Scientist: The target is nucleoside 2-deoxyribosyltransferase from Herbaspirillum.

Target sequence: MNLPRIYLAGPDVFKRDYPQHKRNARRWCAELGLVALCPGDDEVVGDTRAAVSRGIFEINLALLDSADYVVANLANFRGHEPDSGTVFEIGYAIGRGKKVWGYNTPQHDLLSQIPQGEPGHCRDGMQIEDFGLPRNLMLAHSCELVDGDLSACLLKVARWHANRH

Starting minibinder sequence: GVIVTFRIDGVDYIVEATVDSIDAALDELKERIKEAEKAGNIDLALFLRGARIKLNDLKESPEAGDEEAIQNLKKDIEESFSD

The predicted pose of the binder on its target:
């Protein structure tokens, strides 16, 4: 009877059109028999910036804890890695036993994505993972990787859920 | 017009729509979804719901009515259902 609740992790909260993104996500989820849980709703009240930021953290974790599943935007954010807040939420979710899908995954492996200095090393001299994976192995193995955007990801979630229930 | 192709269980399904008939295509998919659900074909029903999502996105696009944008949507739908 209860529709599955989907936590939408990603740097999308920083987009100027995030309100439209939330409307789209809710509409897509409703079409697929899912409930969108969108982080970054702005009902956090506090007297200081520190209090507001703590409140956002606590509300996002509570929202995530209430979710059945997590979908995470793995696109590059401010560099060659996904948003660190999203990565934290993925780690939290799998620690709570929740299945996670990662979408917007780059098409190529890390060696192809990251500018190299010496062969097999980034410009700062650090070794680049060479497992043929499109993301750091901790993300590639904690998430079911989806080739596609959020709506394609949500469709895979809905199909997976329907096949188990 | 828009030609939306799905391949399910080895069967090609084709939905033809134009910019002027995107609403008609959405209604047609709604009826096909009802038929699939009655037949117990949940996988087809979800596939068609995915197609409705993509067509609704085209309807809201500033490129609505652009044949190239419509063909790009067809390709995106096929990729969304690839495994």
């Amino acid at each position: 009877m209860n529709l599955p609740r989907i936590y939408l992790a990603g740097p999308d909260v920083f987009k100027r059109d995030y309100p439209q993104h939330k409307r789209n996500a809710r509409r897509w989820c409703a079409e697929l028999g899912l409930v969108a849980l969108c982080p970054g709703d702005d009902e956090v009240v506090g007297d200081t910036r520190a209090a507001v930021s703590r409140g956002i953290f606590e509300i996002n974790l509570a929202l995530l804890d209430s979710a059945d599943y997590v979908v995470a935007n793995l696109a590059n954010f401010r560099g060659h890695e996904p948003d660190s807040g999203t990565v934290f939420e993925i780690g939290y979710a799998i620690g709570r036993g929740k299945k996670v899908w990662g979408y917007n995954t780059p098409q190529h492996d890390l060696l192809s994505q990251i500018p190299q200095g010496e062969p097999g090393h980034c410009r700062d001299g650090m070794q680049i993972e060479d497992f043929g994976l499109p993301r750091n192995l901790m993300l590639a193995h904690s998430c079911e990787l989806v080739d596609g955007d959020l709506s394609a990801c949500l469709l895979k979630v809905a199909r997976w859920h329907a096949n188990r229930h | 017009g828009v030609i939306v192709t799905f391949r399910i269980d080895g069967v090609d399904y084709i939905v033809e729509a134009t910019v002027d008939s995107i609403d008609a295509a959405l209604d047609e998919l709604k009826e096909r979804i009802k038929e699939a659900e009655k037949a117990g074909n949940i996988d087809l029903a979800l596939f068609l719901r995915g197609a409705r999502i993509k067509l609704n996105d085209l309807k809201e696009s500033p490129e609505a009515g652009d044949e190239e944008a419509i063909q790009n949507l067809k390709k995106d739908i096929e990729e969304s259902f690839s495994d």

Colleague: All structures and binding effects here are computed with a model rather than measured.

Scientist: The first variant combines K54R, S80Q, S82T and D83S. Binder Lys54, in helix 2, forms a salt bridge with target Asp149 and a hydrogen bond with Ser151. Ser80, in helix 3, grazes target Leu155. In the tail, Ser82 has no stable contact and Asp83 pairs with target Lys156. Is this a gain-of-affinity variant?

Colleague: No, predicted affinity is about unchanged, so the starting design remains the reference. Arg54 only brushes target Ser151, the new tail residues have no stable partners, and Gln80 hydrogen-bonds to target Arg159. That bond may offset the lost salt bridges, or they may matter little.

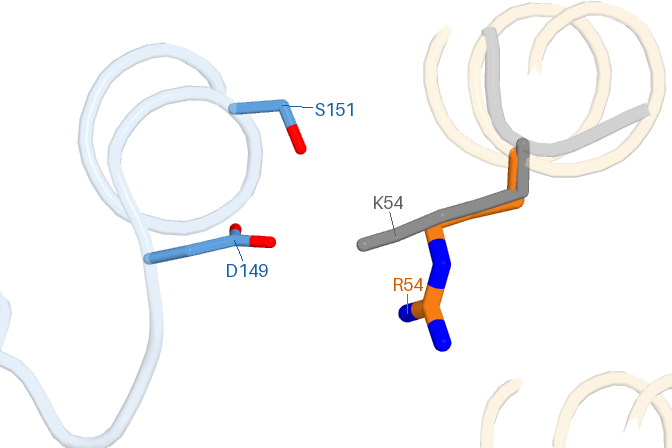
K54R near target Asp149 and Ser151, with the old side chain gray, the new one orange and target residues blue. In every panel, a dashed line is a polar contact in that particular model; the text follows the consensus of the predictions, so the two can differ.

Scientist: Arg49, in helix 2, lies against target Glu31, pairing with its charge and hydrogen-bonding to its backbone. Does the R49N variant hold on as well?

Colleague: No, it is predicted to hold on far less well, with no reliable binding arrangement. Asparagine is short and neutral, so it probably cannot replace those interactions.

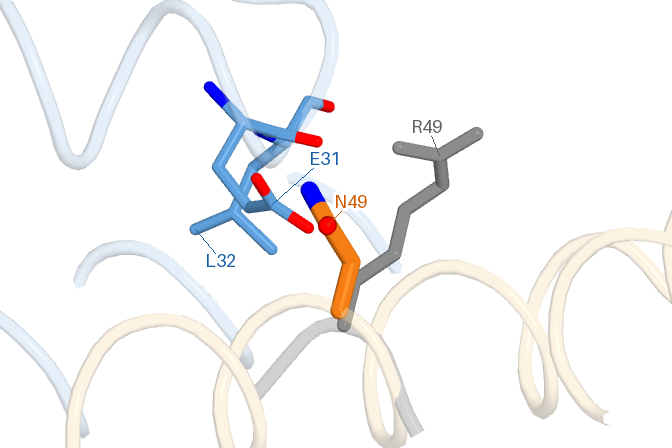
R49N laid onto the reference pose, beside target Glu31 and Leu32.

Scientist: Quick question: does K54R alone, at the contact with target Asp149 and Ser151, improve binding?

Colleague: No, modelled binding stays about the same. Here arginine keeps both the salt bridge and the hydrogen bond, so either long, positive side chain seems to fit. The reference retains lysine.

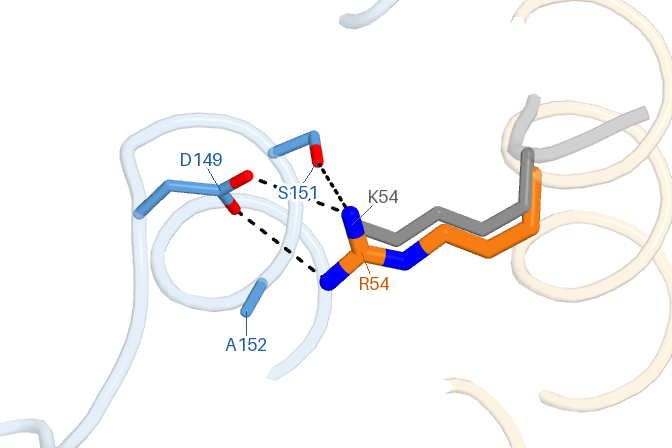
K54R with target Asp149, Ser151 and Ala152.

Scientist: Now take D43W, L46R, K54R and F81W. In helix 2, Asp43 pairs with target Arg159, Leu46 nestles against target Ala158 and Arg159, and Lys54 meets target Asp149 and Ser151. Phe81, in helix 3, skims target Arg159. Briefly, how does binding change?

Colleague: The set sharply erodes predicted binding, and the binder cannot be placed with confidence. Arg46 might repel target Arg159 just as the nearby acid is removed, but no single substitution can be blamed.

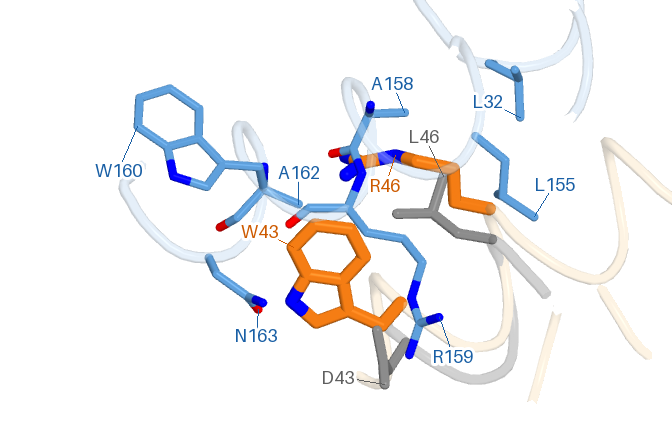
L46R and D43W laid onto the reference pose, near target Ala158, Arg159 and Ala162.

Scientist: L46E replaces the leucine against target Ala158 and Arg159 with an acid. Is this a weaker or stronger partner?

Colleague: Much weaker, the prediction suggests, and no convincing pose emerges. Although glutamate could complement target Arg159, this spot probably needs leucine's nonpolar surface more than a charge.

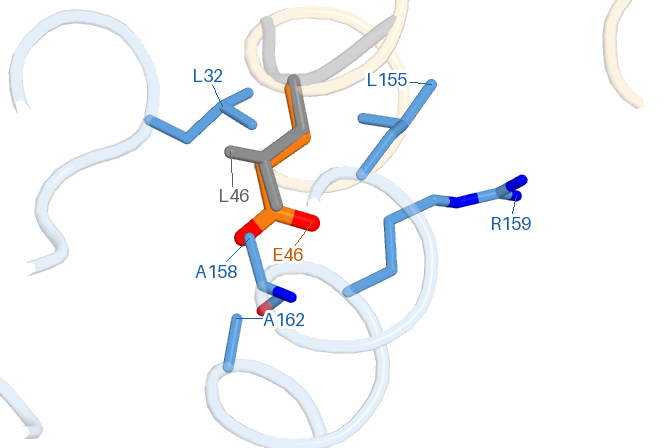
L46E overlaid on the reference pose, near target Leu32, Ala158 and Arg159.

Scientist: Consider D43Y, I53Y, D57W and S80L. Asp43 pairs with target Arg159, and Ser80 grazes target Leu155. In helix 2, Ile53 sits against target Trp28, Glu31 and Leu32, while Asp57 pairs with target Arg27 and both leans on and hydrogen-bonds to Trp28. Do we gain affinity?

Colleague: No, computed affinity falls steeply, and the docking is uncertain. The aromatic rings may crowd the interface while removing salt bridges, though their effects cannot be separated.

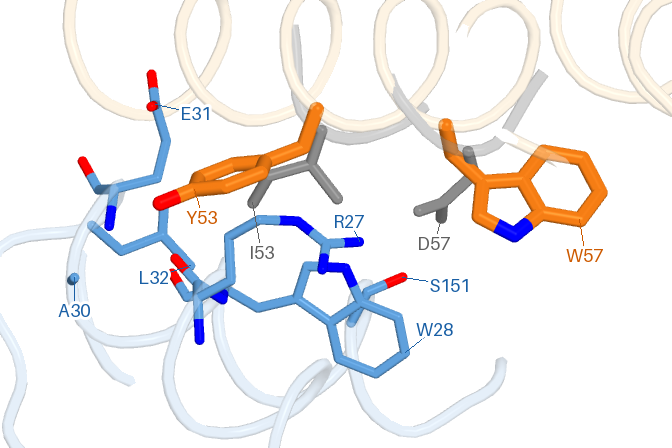
I53Y and D57W laid onto the reference pose, by target Arg27, Trp28, Glu31 and Leu32.

Scientist: R49M swaps the arginine gripping target Glu31 for methionine. Does this variant still hold onto the target as well?

Colleague: No, its predicted hold is far poorer, without a dependable pose. Methionine is long and flexible but uncharged, which suggests that reach alone is insufficient.

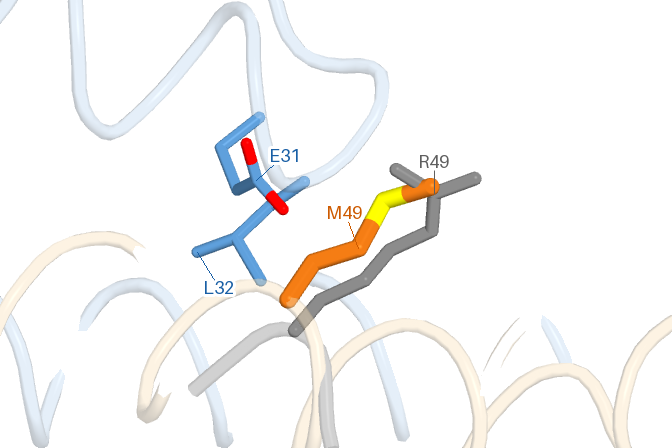
R49M overlaid on the reference pose, beside target Glu31 and Leu32.

Scientist: Does L46Q, putting a neutral amide where leucine meets target Ala158 and Arg159, make it bind better?

Colleague: No, it is expected to bind much worse, and its placement is unresolved. Since a neutral replacement also suffers, lost hydrophobic packing is the likely common cause at this position.

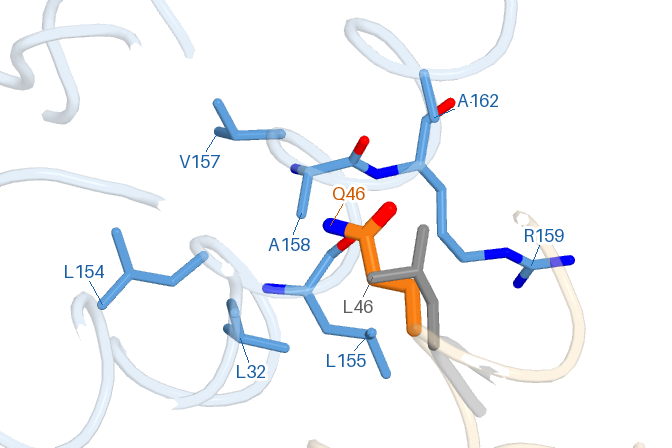
L46Q laid onto the reference pose, near target Leu32, Leu155, Ala158 and Arg159.

Scientist: Explain how R49Y, another replacement for the arginine on target Glu31, changes binding.

Colleague: It leaves predicted binding roughly as is, but the binder sits differently. Tyr49 hydrogen-bonds to the backbone of target Val45 and rests against Val45, Glu58 and Ile59. The ring apparently suits another patch, so this does not show that it can do arginine's job. The reference stays.

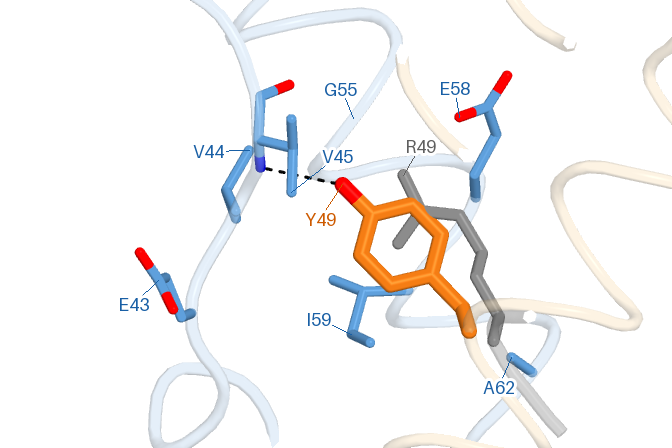
R49Y with the old binder laid onto the new pose, near target Val45, Glu58 and Ile59.

Scientist: D57Q replaces the aspartate that engages target Arg27 and Trp28. Is the variant a weaker or stronger partner?

Colleague: Far stronger, by prediction, and it becomes the reference. Gln57 still leans on target Trp28 and now hydrogen-bonds to Ser151, while binder Glu60 takes over the salt bridge to target Arg27. The longer amide plausibly links two target helices without leaving that arginine unpaired.

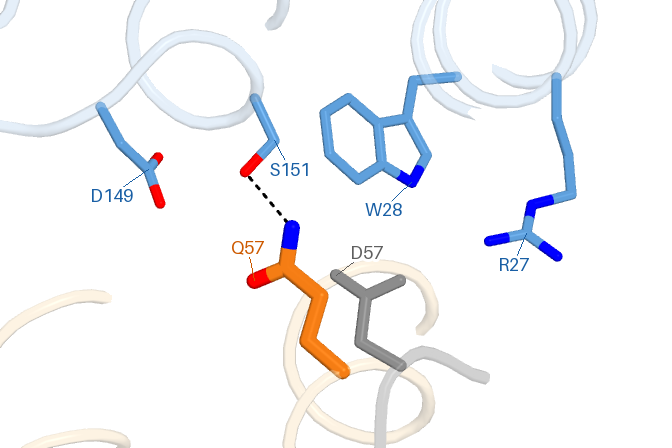
D57Q with target Arg27, Trp28, Asp149 and Ser151.

Scientist: Next come E31D, F47I, G50Y and E79K. The binder's own Glu31, in helix 1, has no lasting contact. In helix 2, Phe47 brushes target Leu155, and Gly50 brushes target Leu32 and Leu155. Glu79, in helix 3, just reaches target Lys156. Is this a gain in affinity?

Colleague: Yes, predicted affinity improves, and all four enter the reference. Ile47 rests against target Arg159, Tyr50 covers target Ser151, Ala152 and Leu155, and Lys79 pairs with target Asp147. Asp31 stays out of contact. Filling the space beside glycine and adding a salt bridge may both help, but this variant isolates neither.

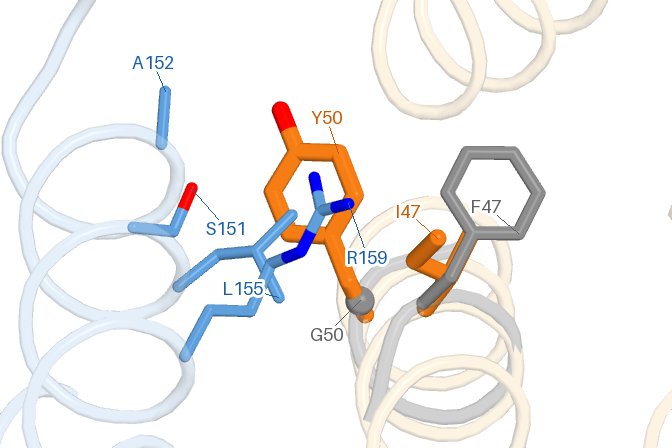
G50Y and F47I with target Ser151, Ala152, Leu155 and Arg159.

Scientist: What about I42F, D43G, R49L and S80V? Ile42, in helix 2, skims target Ala162, Asp43 pairs with target Arg159, and Arg49 grips target Glu31. Ser80's backbone now hydrogen-bonds to target Arg159. Does this variant hold on as well?

Colleague: No, its modelled hold is much weaker. Phe42 and Gly43 lack stable contacts, and Leu49 only grazes target Glu31 and Leu32. Val80 keeps the backbone bond and meets target Leu155. Losing Arg49 probably contributes, given the asparagine and methionine results.

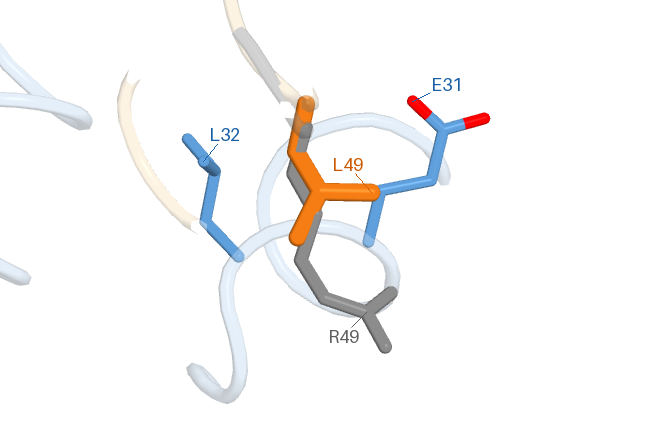
R49L beside target Glu31 and Leu32.

Scientist: Arg52, in helix 2, also forms a salt bridge with target Glu31. Does R52V make it bind better?

Colleague: No, computed binding stays about the same, and Arg52 is retained. Val52 lies against target Glu31. This second salt bridge seems dispensable, perhaps because binder Arg49 already supplies a countercharge.

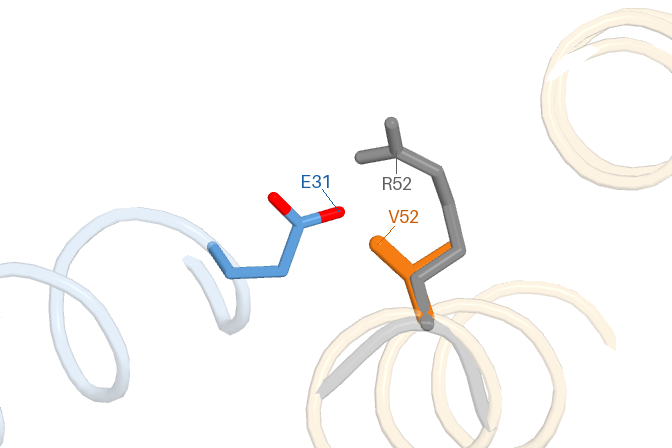
R52V beside target Glu31.

Scientist: Pro62, in helix 2, has no persistent contact with the target. How does P62V change binding?

Colleague: It greatly boosts predicted binding and joins the reference. Val62 has no stable contact either. Elsewhere, Gln57 loses its bond to target Ser151, Ser80 loses its bond to target Arg159, and binder Asp76 approaches the like-charged target Asp149. These contacts do not explain the gain. Removing proline might let the helix settle more favorably.

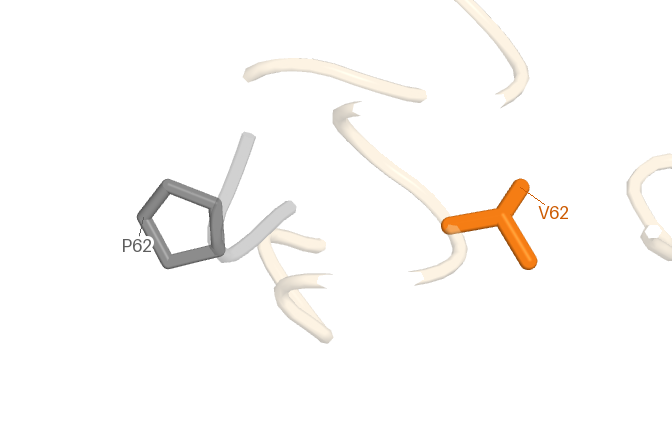
P62V with the old binder laid onto the new pose and no target residue near enough to draw.

Scientist: D43Q neutralizes the acid paired with target Arg159. Is that a weaker or stronger partner?

Colleague: Apparently neither, in the prediction, so Asp43 stays. Gln43 lies along target Arg159 and hydrogen-bonds to its side chain and backbone, as well as to target Asn163. These contacts probably compensate for the salt bridge.

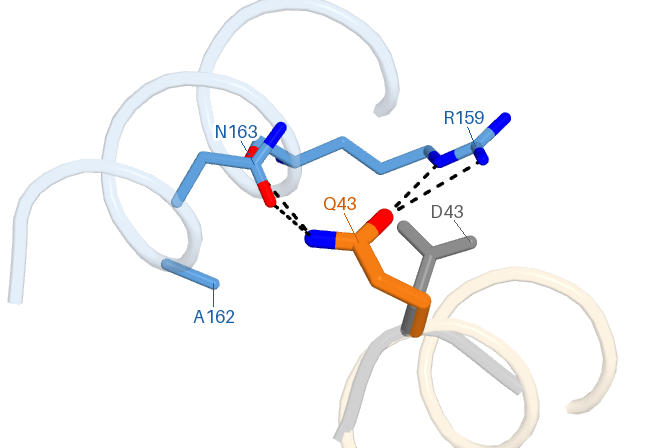
D43Q with target Arg159, Ala162 and Asn163.

Scientist: Take D43S, L46H, R52F and E60M, all in helix 2. Asp43, Arg52 and Glu60 pair with target Arg159, Glu31 and Arg27, respectively, and Leu46 now touches target Leu32 as well as Ala158 and Arg159. Is this a gain-of-affinity combination?

Colleague: No, it greatly reduces predicted affinity. Ser43 hydrogen-bonds to target Arg159, His46 meets target Ala158 and Arg159 but not Leu32, and Phe52 rests on target Glu31. Met60 merely skims target Gln20 and Asn24, while Gln57 regains its bond to target Ser151. Lost salt bridges and a more polar residue at 46 may share the blame.

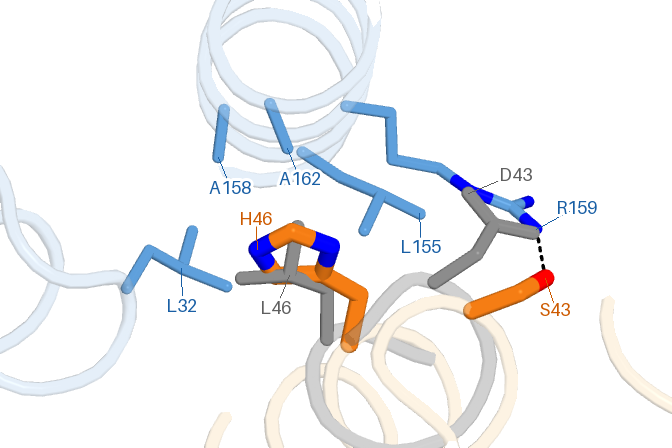
L46H and D43S near target Leu32, Ala158 and Arg159.

Scientist: Tyr50 covers target Ser151, Ala152 and Leu155. Does the Y50Q variant hold on as well as before?

Colleague: No, it is predicted to hold on far less well. Gln50 touches target Leu155 and hydrogen-bonds to the backbone of Ser151, but binder Lys54 and Lys79 lose their salt bridges to target Asp149 and Asp147. The broad ring likely provides packing and helps align those pairs.

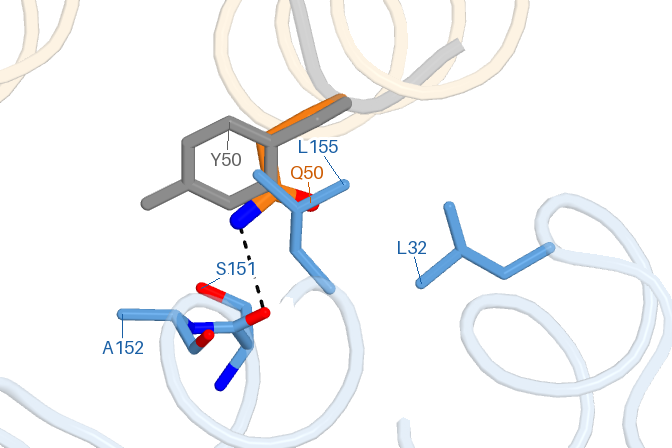
Y50Q with target Leu32, Ser151, Ala152 and Leu155.

Scientist: Does L46R alone, at the contact with target Leu32, Ala158 and Arg159, improve binding?

Colleague: No, modelled binding is far worse, with no trustworthy pose. As with glutamate and glutamine, a polar group probably disrupts nonpolar packing, and repulsion from target Arg159 may add to the cost.

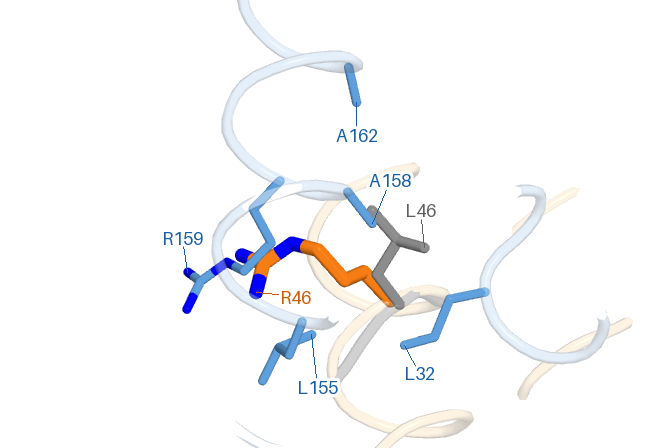
L46R laid onto the reference pose, near target Leu32, Ala158 and Arg159.

Scientist: Which design ranks highest overall?

Colleague: The one carrying D57Q, E31D, F47I, G50Y, E79K and P62V. It is predicted to bind far better than the start, with a confidently modelled interface.

Its sequence: GVIVTFRIDGVDYIVEATVDSIDAALDELKDRIKEAEKAGNIDLALILRYARIKLNQLKESVEAGDEEAIQNLKKDIEKSFSD

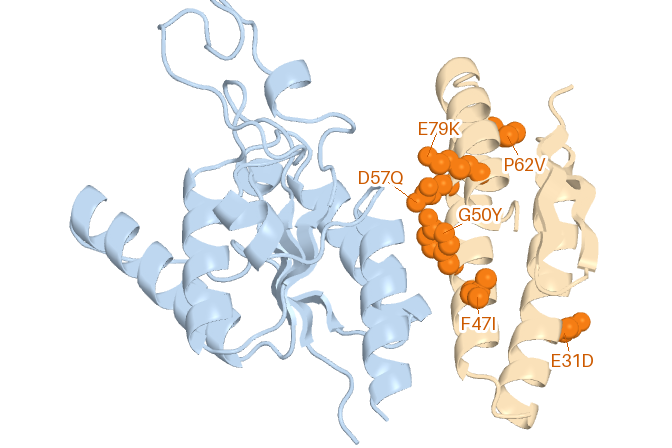
The whole final complex, with the target pale blue, the binder pale orange and side chains that differ from the start as orange spheres.

Scientist: What does this target want from a binder?

Colleague: The predictions favor a largely nonpolar stripe along binder helix 2: leucine at 46 against target Leu32, Ala158 and Arg159, and tyrosine at 50 over target Ser151, Ala152 and Leu155. Binder Ile47 and Ile53 extend it, though neither is tested alone. Alongside, they favor arginine at 49 for target Glu31, and glutamine over aspartate at 57 against target Trp28. Away from the interface, valine outranks proline at 62.

Around the edge, binder Glu60 and Lys79 complement target Arg27 and Asp147, although their individual value is unknown. Other edge positions have some freedom: 43 accepts glutamine, 52 valine and 54 arginine. The predictions argue against polar or charged residues at 46, asparagine or methionine at 49, and glutamine at 50. Tyrosine at 49 also calls for caution, because its similar predicted binding comes from a different pose.